# Side-chain swaps in a minibinder against a DUF4145 protein

The target was a DUF4145 domain-containing protein from Mycobacteriaceae.

Target sequence: MTEESTRSKMPISYSELALLEPKAAVLLMFNHLEGLLKRSFKHQYPDERQPDNVAALTKKLVSKGVIDARLKGRLDDLRERRNRIAHDDPRVTHQEADHYFNSLGDALHELTHTSLYR

Starting binder sequence: NLVVIAIKFLANAFKKYRKFKNNKPLVRKEAKSDLKEFFKAVGYDDEELLEEFFEEIDFVIDNSDNVGSVIFLLFSIGEEIVEKKEEQ

Structure prediction before any mutation:
């Protein structure tokens, strides 16, 4: 009876976050992808020095033949958009946040077909 | 190979649930089933936590018109479980 305090907390949905704070939604989603990519590199190449950032990471994955230039471009576009939002503090509409979310999903799907995750 | 399992779980969610669109009962059923299979695949045995996440899935579906909210919730859950498991 008294043990359900976590149920009283309302989880913020992506739609609610995107409506109220579309910028935060983009930043959080890319940070999740970034974290998973870094963990994947460390798992696949445990003896190699971890690249300092995601841009260096994706460049190295291309040089290893793990991802192609098109997928690198997709990841770079996601990273660059996230960085512009974080640095320049522009308005981000709900529609722009949804587009970013779908683009991130497409990139994630392509990643599952690479040797990094196969 | 926790990260591979998590990436596939999340990629499956992005691919599958977007196709379900407005079918909330189907999204609800599949999200709970996929999360249960994810817990099993990573070897994370916490039925109480799983039930708490089921309630969060129900809440998000009942209060959202966008399947992306379920996927965002699953993304957050996936990362949390990988972190907890790596700390064991």
């Amino acid at each position: 009876m008294t043990e359900e305090s976590t149920r009283s907390k309302m989880p913020i949905s992506y739609s609610e976050l995107a409506l109220l704070e579309p910028k935060a939604a983009v930043l959080l989603m890319f940070n999740h992808l970034e974290g998973l990519l870094k963990r994947s590199f460390k798992h696949q190449y445990p003896d190699e020095r971890q690249p300092d950032n995601v841009a260096a990471l994706t460049k190295k994955l291309v040089s290893k033949g793990v991802i192609d230039a098109r997928l690198k471009g997709r990841l770079d576009d996601l990273r660059e958009r996230r960085n512009r939002i974080a640095h320049d503090d522009p308005r981000v509409t709900h529609q722009e946040a949804d587009h970013y979310f779908n683009s991130l999903g497409d990139a994630l799907h392509e990643l599952t077909h690479t040797s990094l995750y196969r | 190979n926790l990260v591979v399992i998590a990436i596939k779980f999340l990629a499956n969610a992005f691919k599958k649930y977007r196709k379900f669109k407005n079918n909330k009962p189907l999204v609800r059923k599949e999200a709970k089933s996929d999360l249960k299979e994810f817990f099993k695949a990573v070897g994370y045995d916490d039925e109480e936590l799983l039930e708490e996440f089921f309630e969060e899935i129900d809440f998000v579906i009942d209060n959202s018109d966008n399947v992306g909210s379920v996927i965002f919730l699953l993304f957050s859950i996936g990362e949390e479980i990988v972190e907890k498991k790596e700390e064991q």

All structures and binding outcomes described here were computed predictions, and none was measured.

## Histidine in place of Phe75

The mutant with histidine in place of binder Phe75 was predicted to bind far more weakly. Phenylalanine, on helix 4, had rested against target Met29, His32 and Leu36, whereas histidine could not be placed reliably. A polar ring probably suited this largely hydrophobic patch poorly.

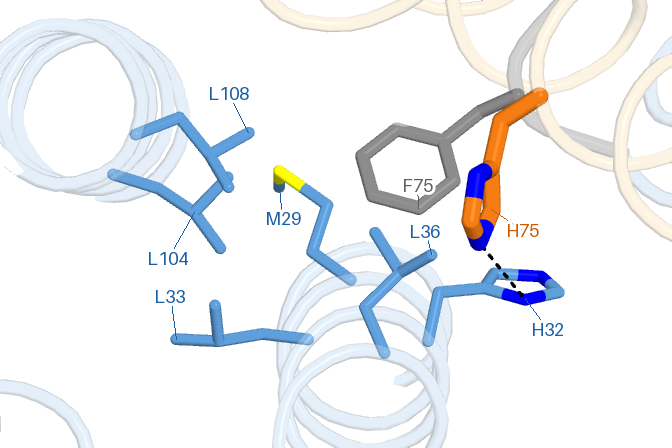
Histidine (orange) in place of binder Phe75 (gray), with target residues including Met29, His32 and Leu36 in blue. In every panel, a dashed line is a polar contact in that particular model; a bond that most other predictions lack is treated as absent in the text.

## Glutamine in place of Phe75

With glutamine in place of binder Phe75, the modelled interface deteriorated sharply. Its position was also uncertain, but the result again suggested a need for nonpolar bulk against target Met29 and Leu36. The starting design remained the parent sequence.

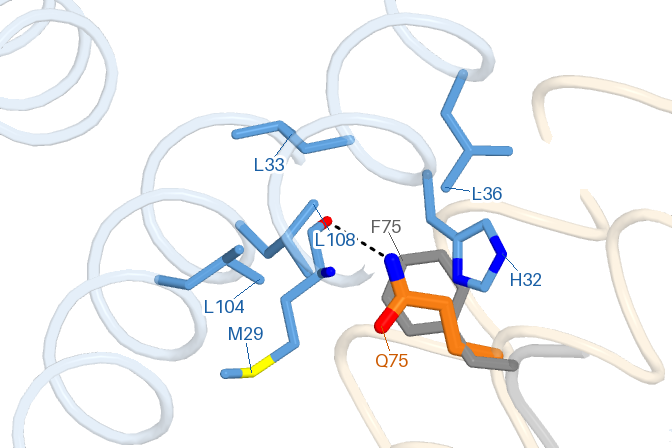
Glutamine in place of binder Phe75, with target Met29, His32 and Leu36.

## Valine in place of Glu79

Valine in place of binder Glu79 greatly improved the modelled interface. This helix 4 position gave up a hydrogen bond to target His32, but still lay against that residue and now reached target Leu36. Removing a charge beside the hydrophobic patch plausibly outweighed the lost bond. Val79 entered the parent sequence.

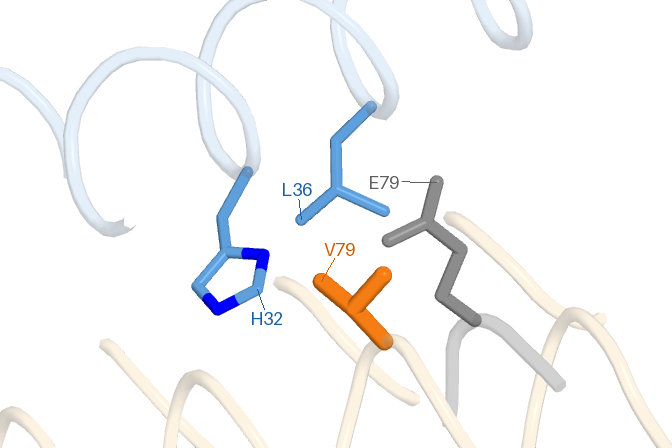
Valine in place of binder Glu79, with target His32 and Leu36.

## Leucine in place of Phe59 and methionine in place of Phe72

A binder with leucine in place of Phe59 and methionine in place of Phe72 was predicted to bind more weakly. On helix 3, Leu59 kept target Ser15 but lost Leu19. On helix 4, Met72 retained target Ala18, Ala25, Met29 and Phe101 but lost Tyr14, Leu17 and Leu28. The rings apparently covered this surface better, although neither swap was tested separately.

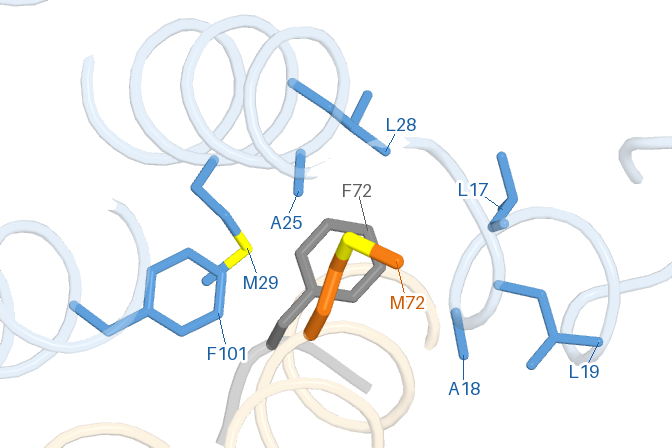
Methionine in place of binder Phe72, with target Leu17, Ala25, Leu28 and Phe101.

## Aspartate in place of Glu56

The modelled interface deteriorated with aspartate in place of binder Glu56. From helix 3, glutamate had hydrogen-bonded to the target backbone at Tyr14 and Ser15 and to the Ser15 side chain. Aspartate instead lay against target Pro11. Since the charge was unchanged, its shorter reach was the likely cause.

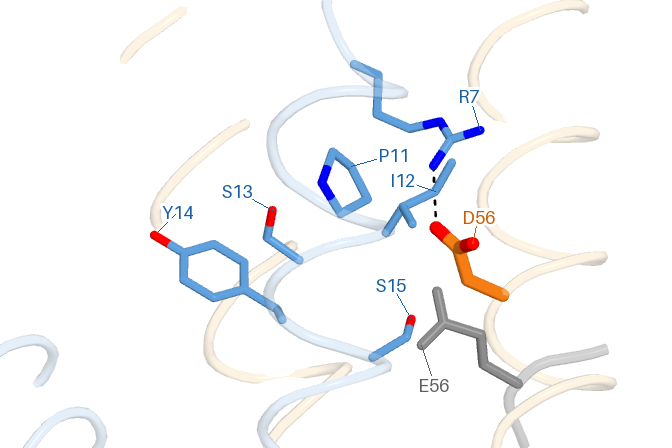
Aspartate in place of binder Glu56, with target Pro11, Tyr14 and Ser15.

## Glutamine in place of Lys8

Glutamine in place of binder Lys8 left predicted binding essentially unchanged. The helix 1 lysine had only grazed target Tyr117 and Arg118, while glutamine formed a hydrogen bond to the Tyr117 backbone. This bond to the target's tail brought no evident benefit, and Lys8 stayed.

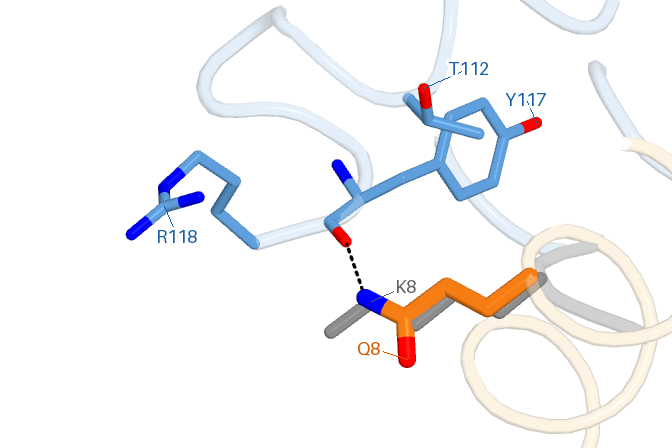
Glutamine in place of binder Lys8, with target Thr112, Tyr117 and Arg118.

## Leucine in place of Glu80

With leucine in place of Glu80, the binder was predicted to bind more weakly. Both side chains touched target Tyr14 from helix 4, but only glutamate could hydrogen-bond to it. Nonpolar contact seemed an inadequate substitute.

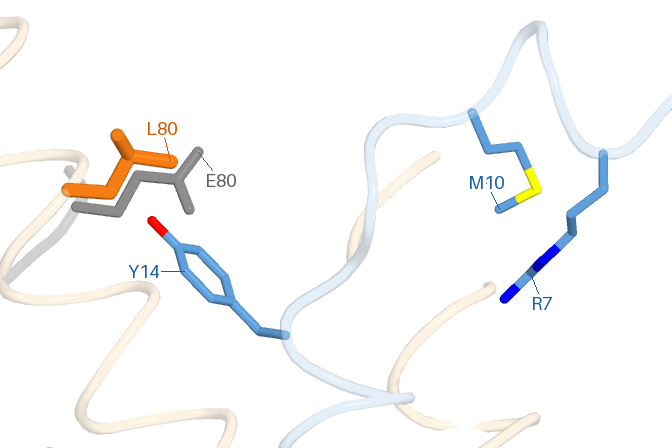
Leucine in place of binder Glu80, with target Arg7, Met10 and Tyr14.

## Methionine in place of Ala6

The modelled interface improved with methionine in place of binder Ala6. Alanine, on helix 1, had made no consistent target contact, and methionine merely brushed target Leu36. The benefit may have been indirect, since neighbouring binder Ile7 gained target Leu111 and Thr112, although binder Val3 and Val79 lost contact with target Leu36. Met6 joined Val79 in the parent sequence.

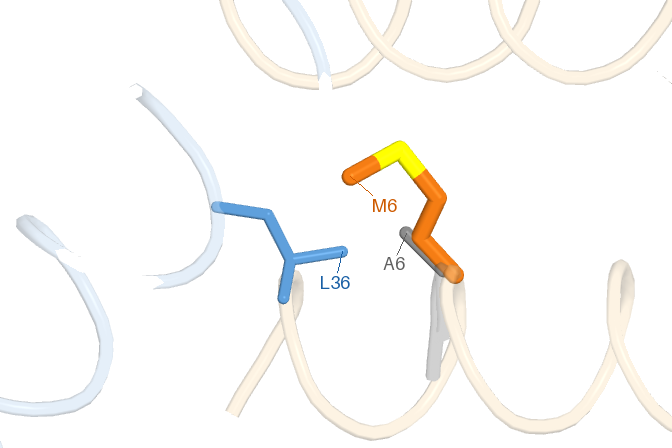
Methionine in place of binder Ala6, with target Leu36.

## Tyrosine in place of Val3

Tyrosine in place of binder Val3 gave a mutant predicted to bind more weakly. Near the start of helix 1, valine had touched target Arg39, and tyrosine added target Leu36, Ser40 and His43. However, binder Asn1 lost its hydrogen bond to target His43, and binder Leu10 lost target Leu108. The larger ring may have unsettled the helix's fit.

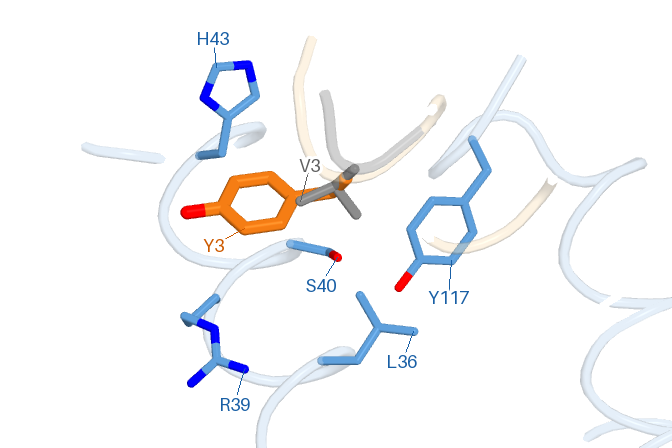
Tyrosine in place of binder Val3, with target Leu36, Arg39, Ser40 and His43.

## Glutamate in place of Asn63

Predicted binding held steady with glutamate in place of binder Asn63. Either residue leaned on target Leu19 from helix 3, and the added charge found no partner. The swap was not retained.

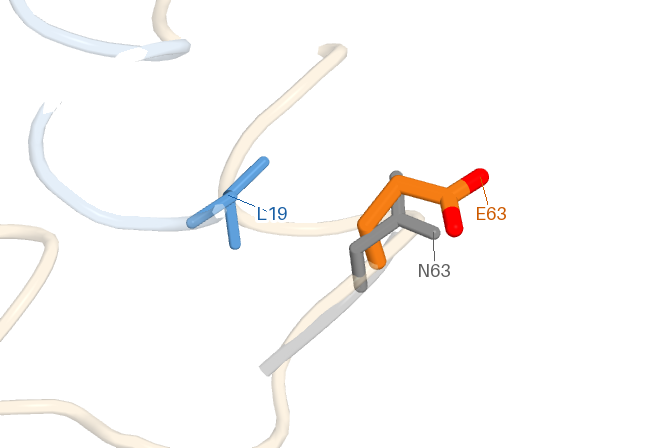
Glutamate in place of binder Asn63, with target Leu19.

## Leucine in place of Ile7

Leucine in place of binder Ile7 made little difference to the modelled interface. Both isomers met target Leu36, Leu108, Leu111, Thr112 and Tyr117, suggesting that this helix 1 site tolerated either branching pattern. The parent sequence kept Ile7.

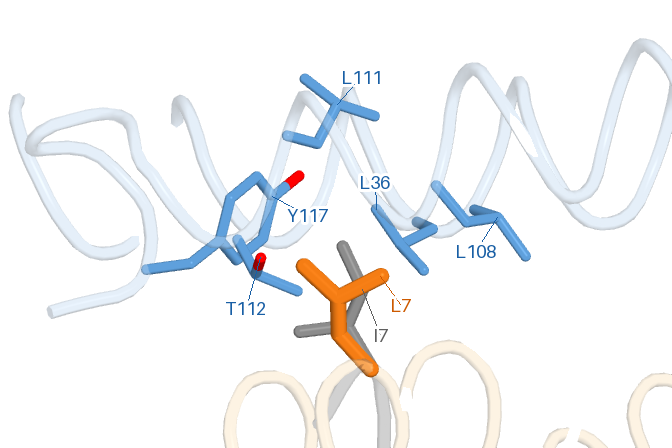
Leucine in place of binder Ile7, with target Leu36, Leu108, Leu111, Thr112 and Tyr117.

## Histidine in place of Phe75, alongside Met6 and Val79

In the updated parent sequence, histidine in place of Phe75 made the modelled interface deteriorate severely. Phenylalanine had spanned target Met29, His32, Leu33, Leu36, Leu104 and Leu108, but histidine held only His32. The lost hydrophobic packing across the target's helices probably explained the decline.

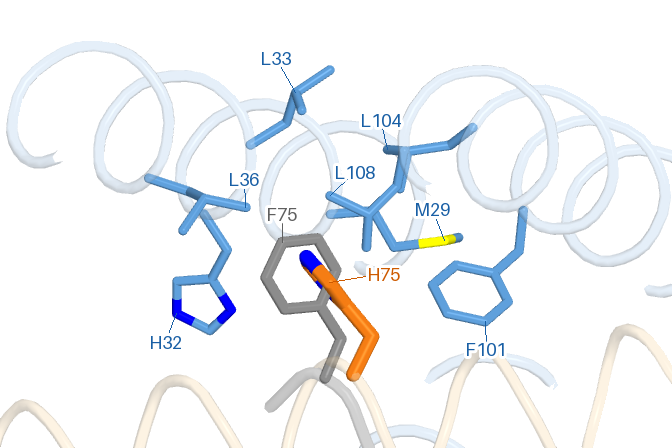
Histidine in place of binder Phe75, with target Met29, His32, Leu104 and Leu108.

## Glutamine in place of Glu80

The mutant carrying glutamine in place of binder Glu80 was predicted to bind more weakly. The hydrogen bond to target Tyr14 gave way to a glancing contact. Together with the leucine result, this suggested a preference for a carboxylate, a stronger hydrogen-bond acceptor than an amide.

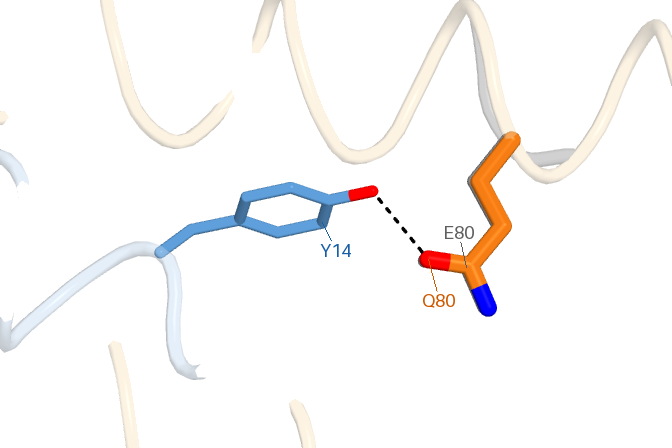
Glutamine in place of binder Glu80, with target Tyr14.

## Leucine in place of Phe14 and tyrosine in place of Phe72

With leucine in place of Phe14 and tyrosine in place of Phe72, the binder was predicted to bind much more weakly. On helix 1, Leu14 exchanged target Asn102 and Asp106 for Phe101 and Leu104. Binder Tyr72 lost target Tyr14, Ala18 and Phe101 while gaining Leu17 and Leu20. A hydroxyl in this nonpolar pocket may have shifted the binder, but the effects of the swaps could not be separated.

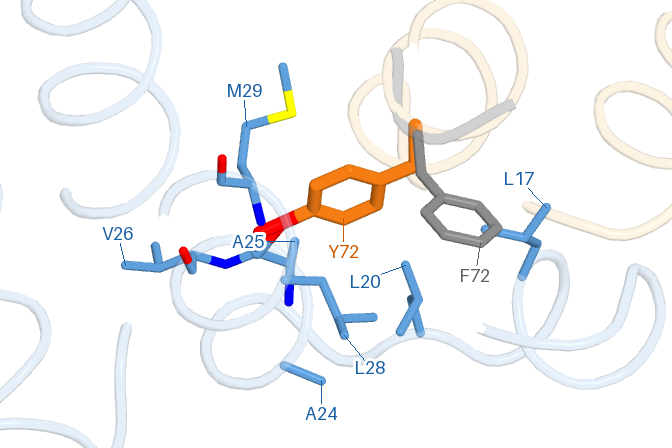
Tyrosine in place of binder Phe72, with the old binder overlaid on the new pose beside target Leu17, Leu20, Ala25, Leu28 and Met29.

## Tyrosine in place of Arg18

The modelled interface deteriorated greatly with tyrosine in place of binder Arg18. The helix 1 arginine had formed a salt bridge with target Asp106. Tyrosine instead hydrogen-bonded to target Asp98 and touched Asn102, which apparently could not make up for the lost charge pair.

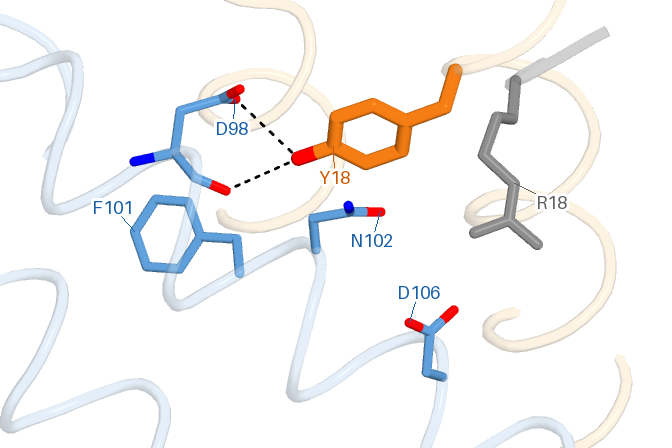
Tyrosine in place of binder Arg18, with target Asp98, Asn102 and Asp106.

## Tyrosine in place of Val3 and valine in place of Leu73

A binder combining tyrosine in place of Val3 with valine in place of Leu73 was predicted to bind more tightly. Tyr3 kept target Arg39 and added His43, this time sparing the hydrogen bond from binder Asn1. On helix 4, Val73 kept target Tyr14 and added Ser15. Because Tyr3 alone had been unfavorable in the same parent sequence, the smaller Val73 probably helped the binder settle, though it was never tested alone. Both swaps were carried forward.

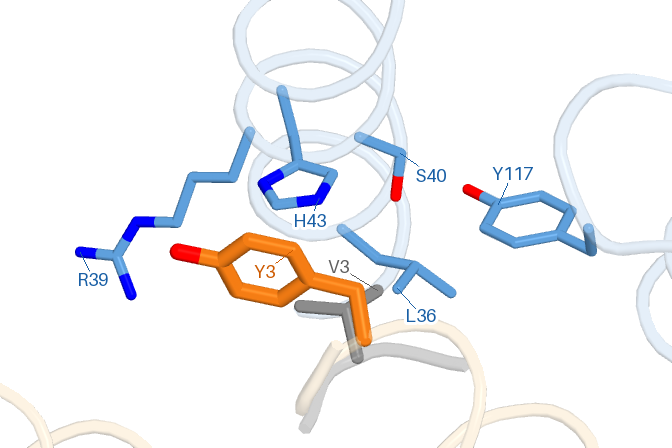
Tyrosine in place of binder Val3, with target Arg39, Ser40 and His43.

## Tyrosine in place of Phe14

Tyrosine in place of binder Phe14 left the modelled interface about as favorable as before. The ring stayed against target Asn102, Gly105 and Asp106, adding hydrogen bonds to Asp106 and the Asn102 backbone. The loss of the salt bridge between binder Glu86 and target Arg39 may have offset them. Phe14 was retained.

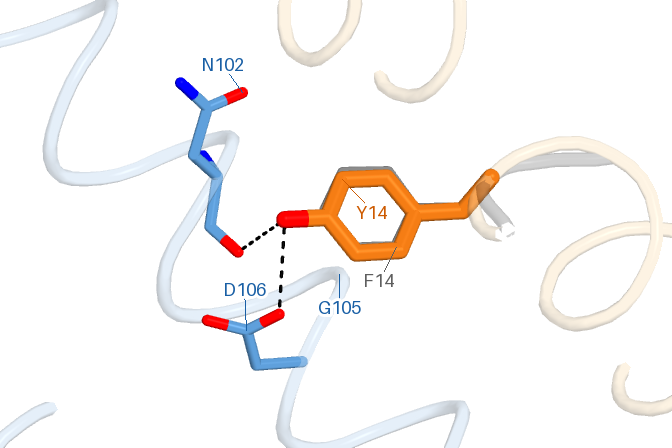
Tyrosine in place of binder Phe14, with target Asn102, Gly105 and Asp106.

## Threonine in place of Phe75

Threonine in place of binder Phe75 produced a mutant predicted to bind far more weakly. It still touched target Met29 and His32 but no longer reached Leu33, Leu36, Leu104 or Leu108. Like histidine and glutamine, it appeared to lack the nonpolar surface needed to fill this pocket.

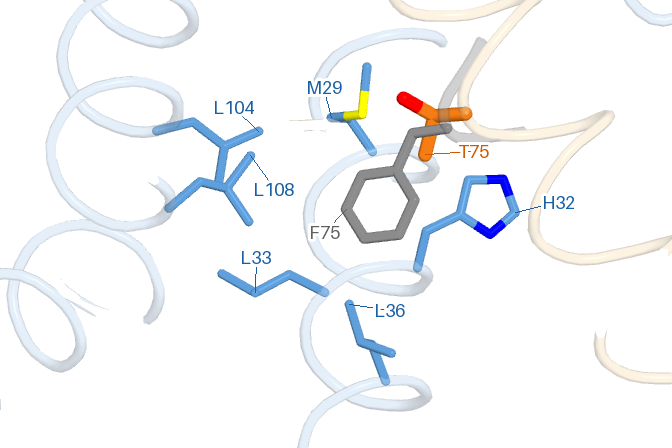
Threonine in place of binder Phe75, with target Met29, His32, Leu36 and Leu108.

## The final design

The best design carried tyrosine in place of Val3, methionine in place of Ala6, valine in place of Leu73 and valine in place of Glu79. It was predicted to bind far more tightly than the starting design, with a confidently modelled interface.

Final binder sequence: NLYVIMIKFLANAFKKYRKFKNNKPLVRKEAKSDLKEFFKAVGYDDEELLEEFFEEIDFVIDNSDNVGSVIFVLFSIGVEIVEKKEEQ

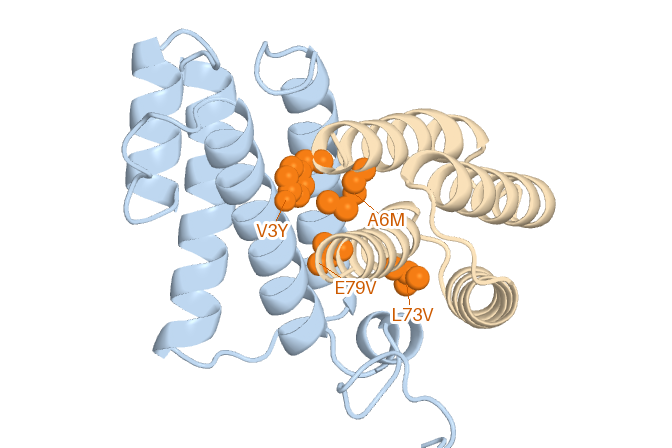
The final complex, with the target pale blue, the binder pale orange and side chains that differ from the start as orange spheres.

## What the predictions favored

The predictions favored a hydrophobic centre on binder helices 1 and 4. Phe75 filled the leucine-rich pocket beside target Met29 and His32, while binder Phe72 covered the patch around target Ala25, Leu28 and Phe101. Binder position 7 accepted isoleucine or leucine, and nonpolar Val79 and Met6 were preferred nearby. Binder Tyr3 was favored only alongside Val73.

Around this centre, the models favored specific polar partners: binder Arg18 for target Asp106, a full-length glutamate at binder position 56 for the target backbone at Tyr14 and Ser15, and binder Glu80 for target Tyr14. Binder Glu83 and Glu86 paired with target Arg39 but were never varied.

The predictions argued most clearly against polar residues at binder position 75 and against trading Arg18 for tyrosine. Shortening Glu56 and neutralizing Glu80 were also unfavorable, as were both double mutants that replaced Phe72. Extra hydrogen bonds from binder positions 8 and 14 brought no predicted gain.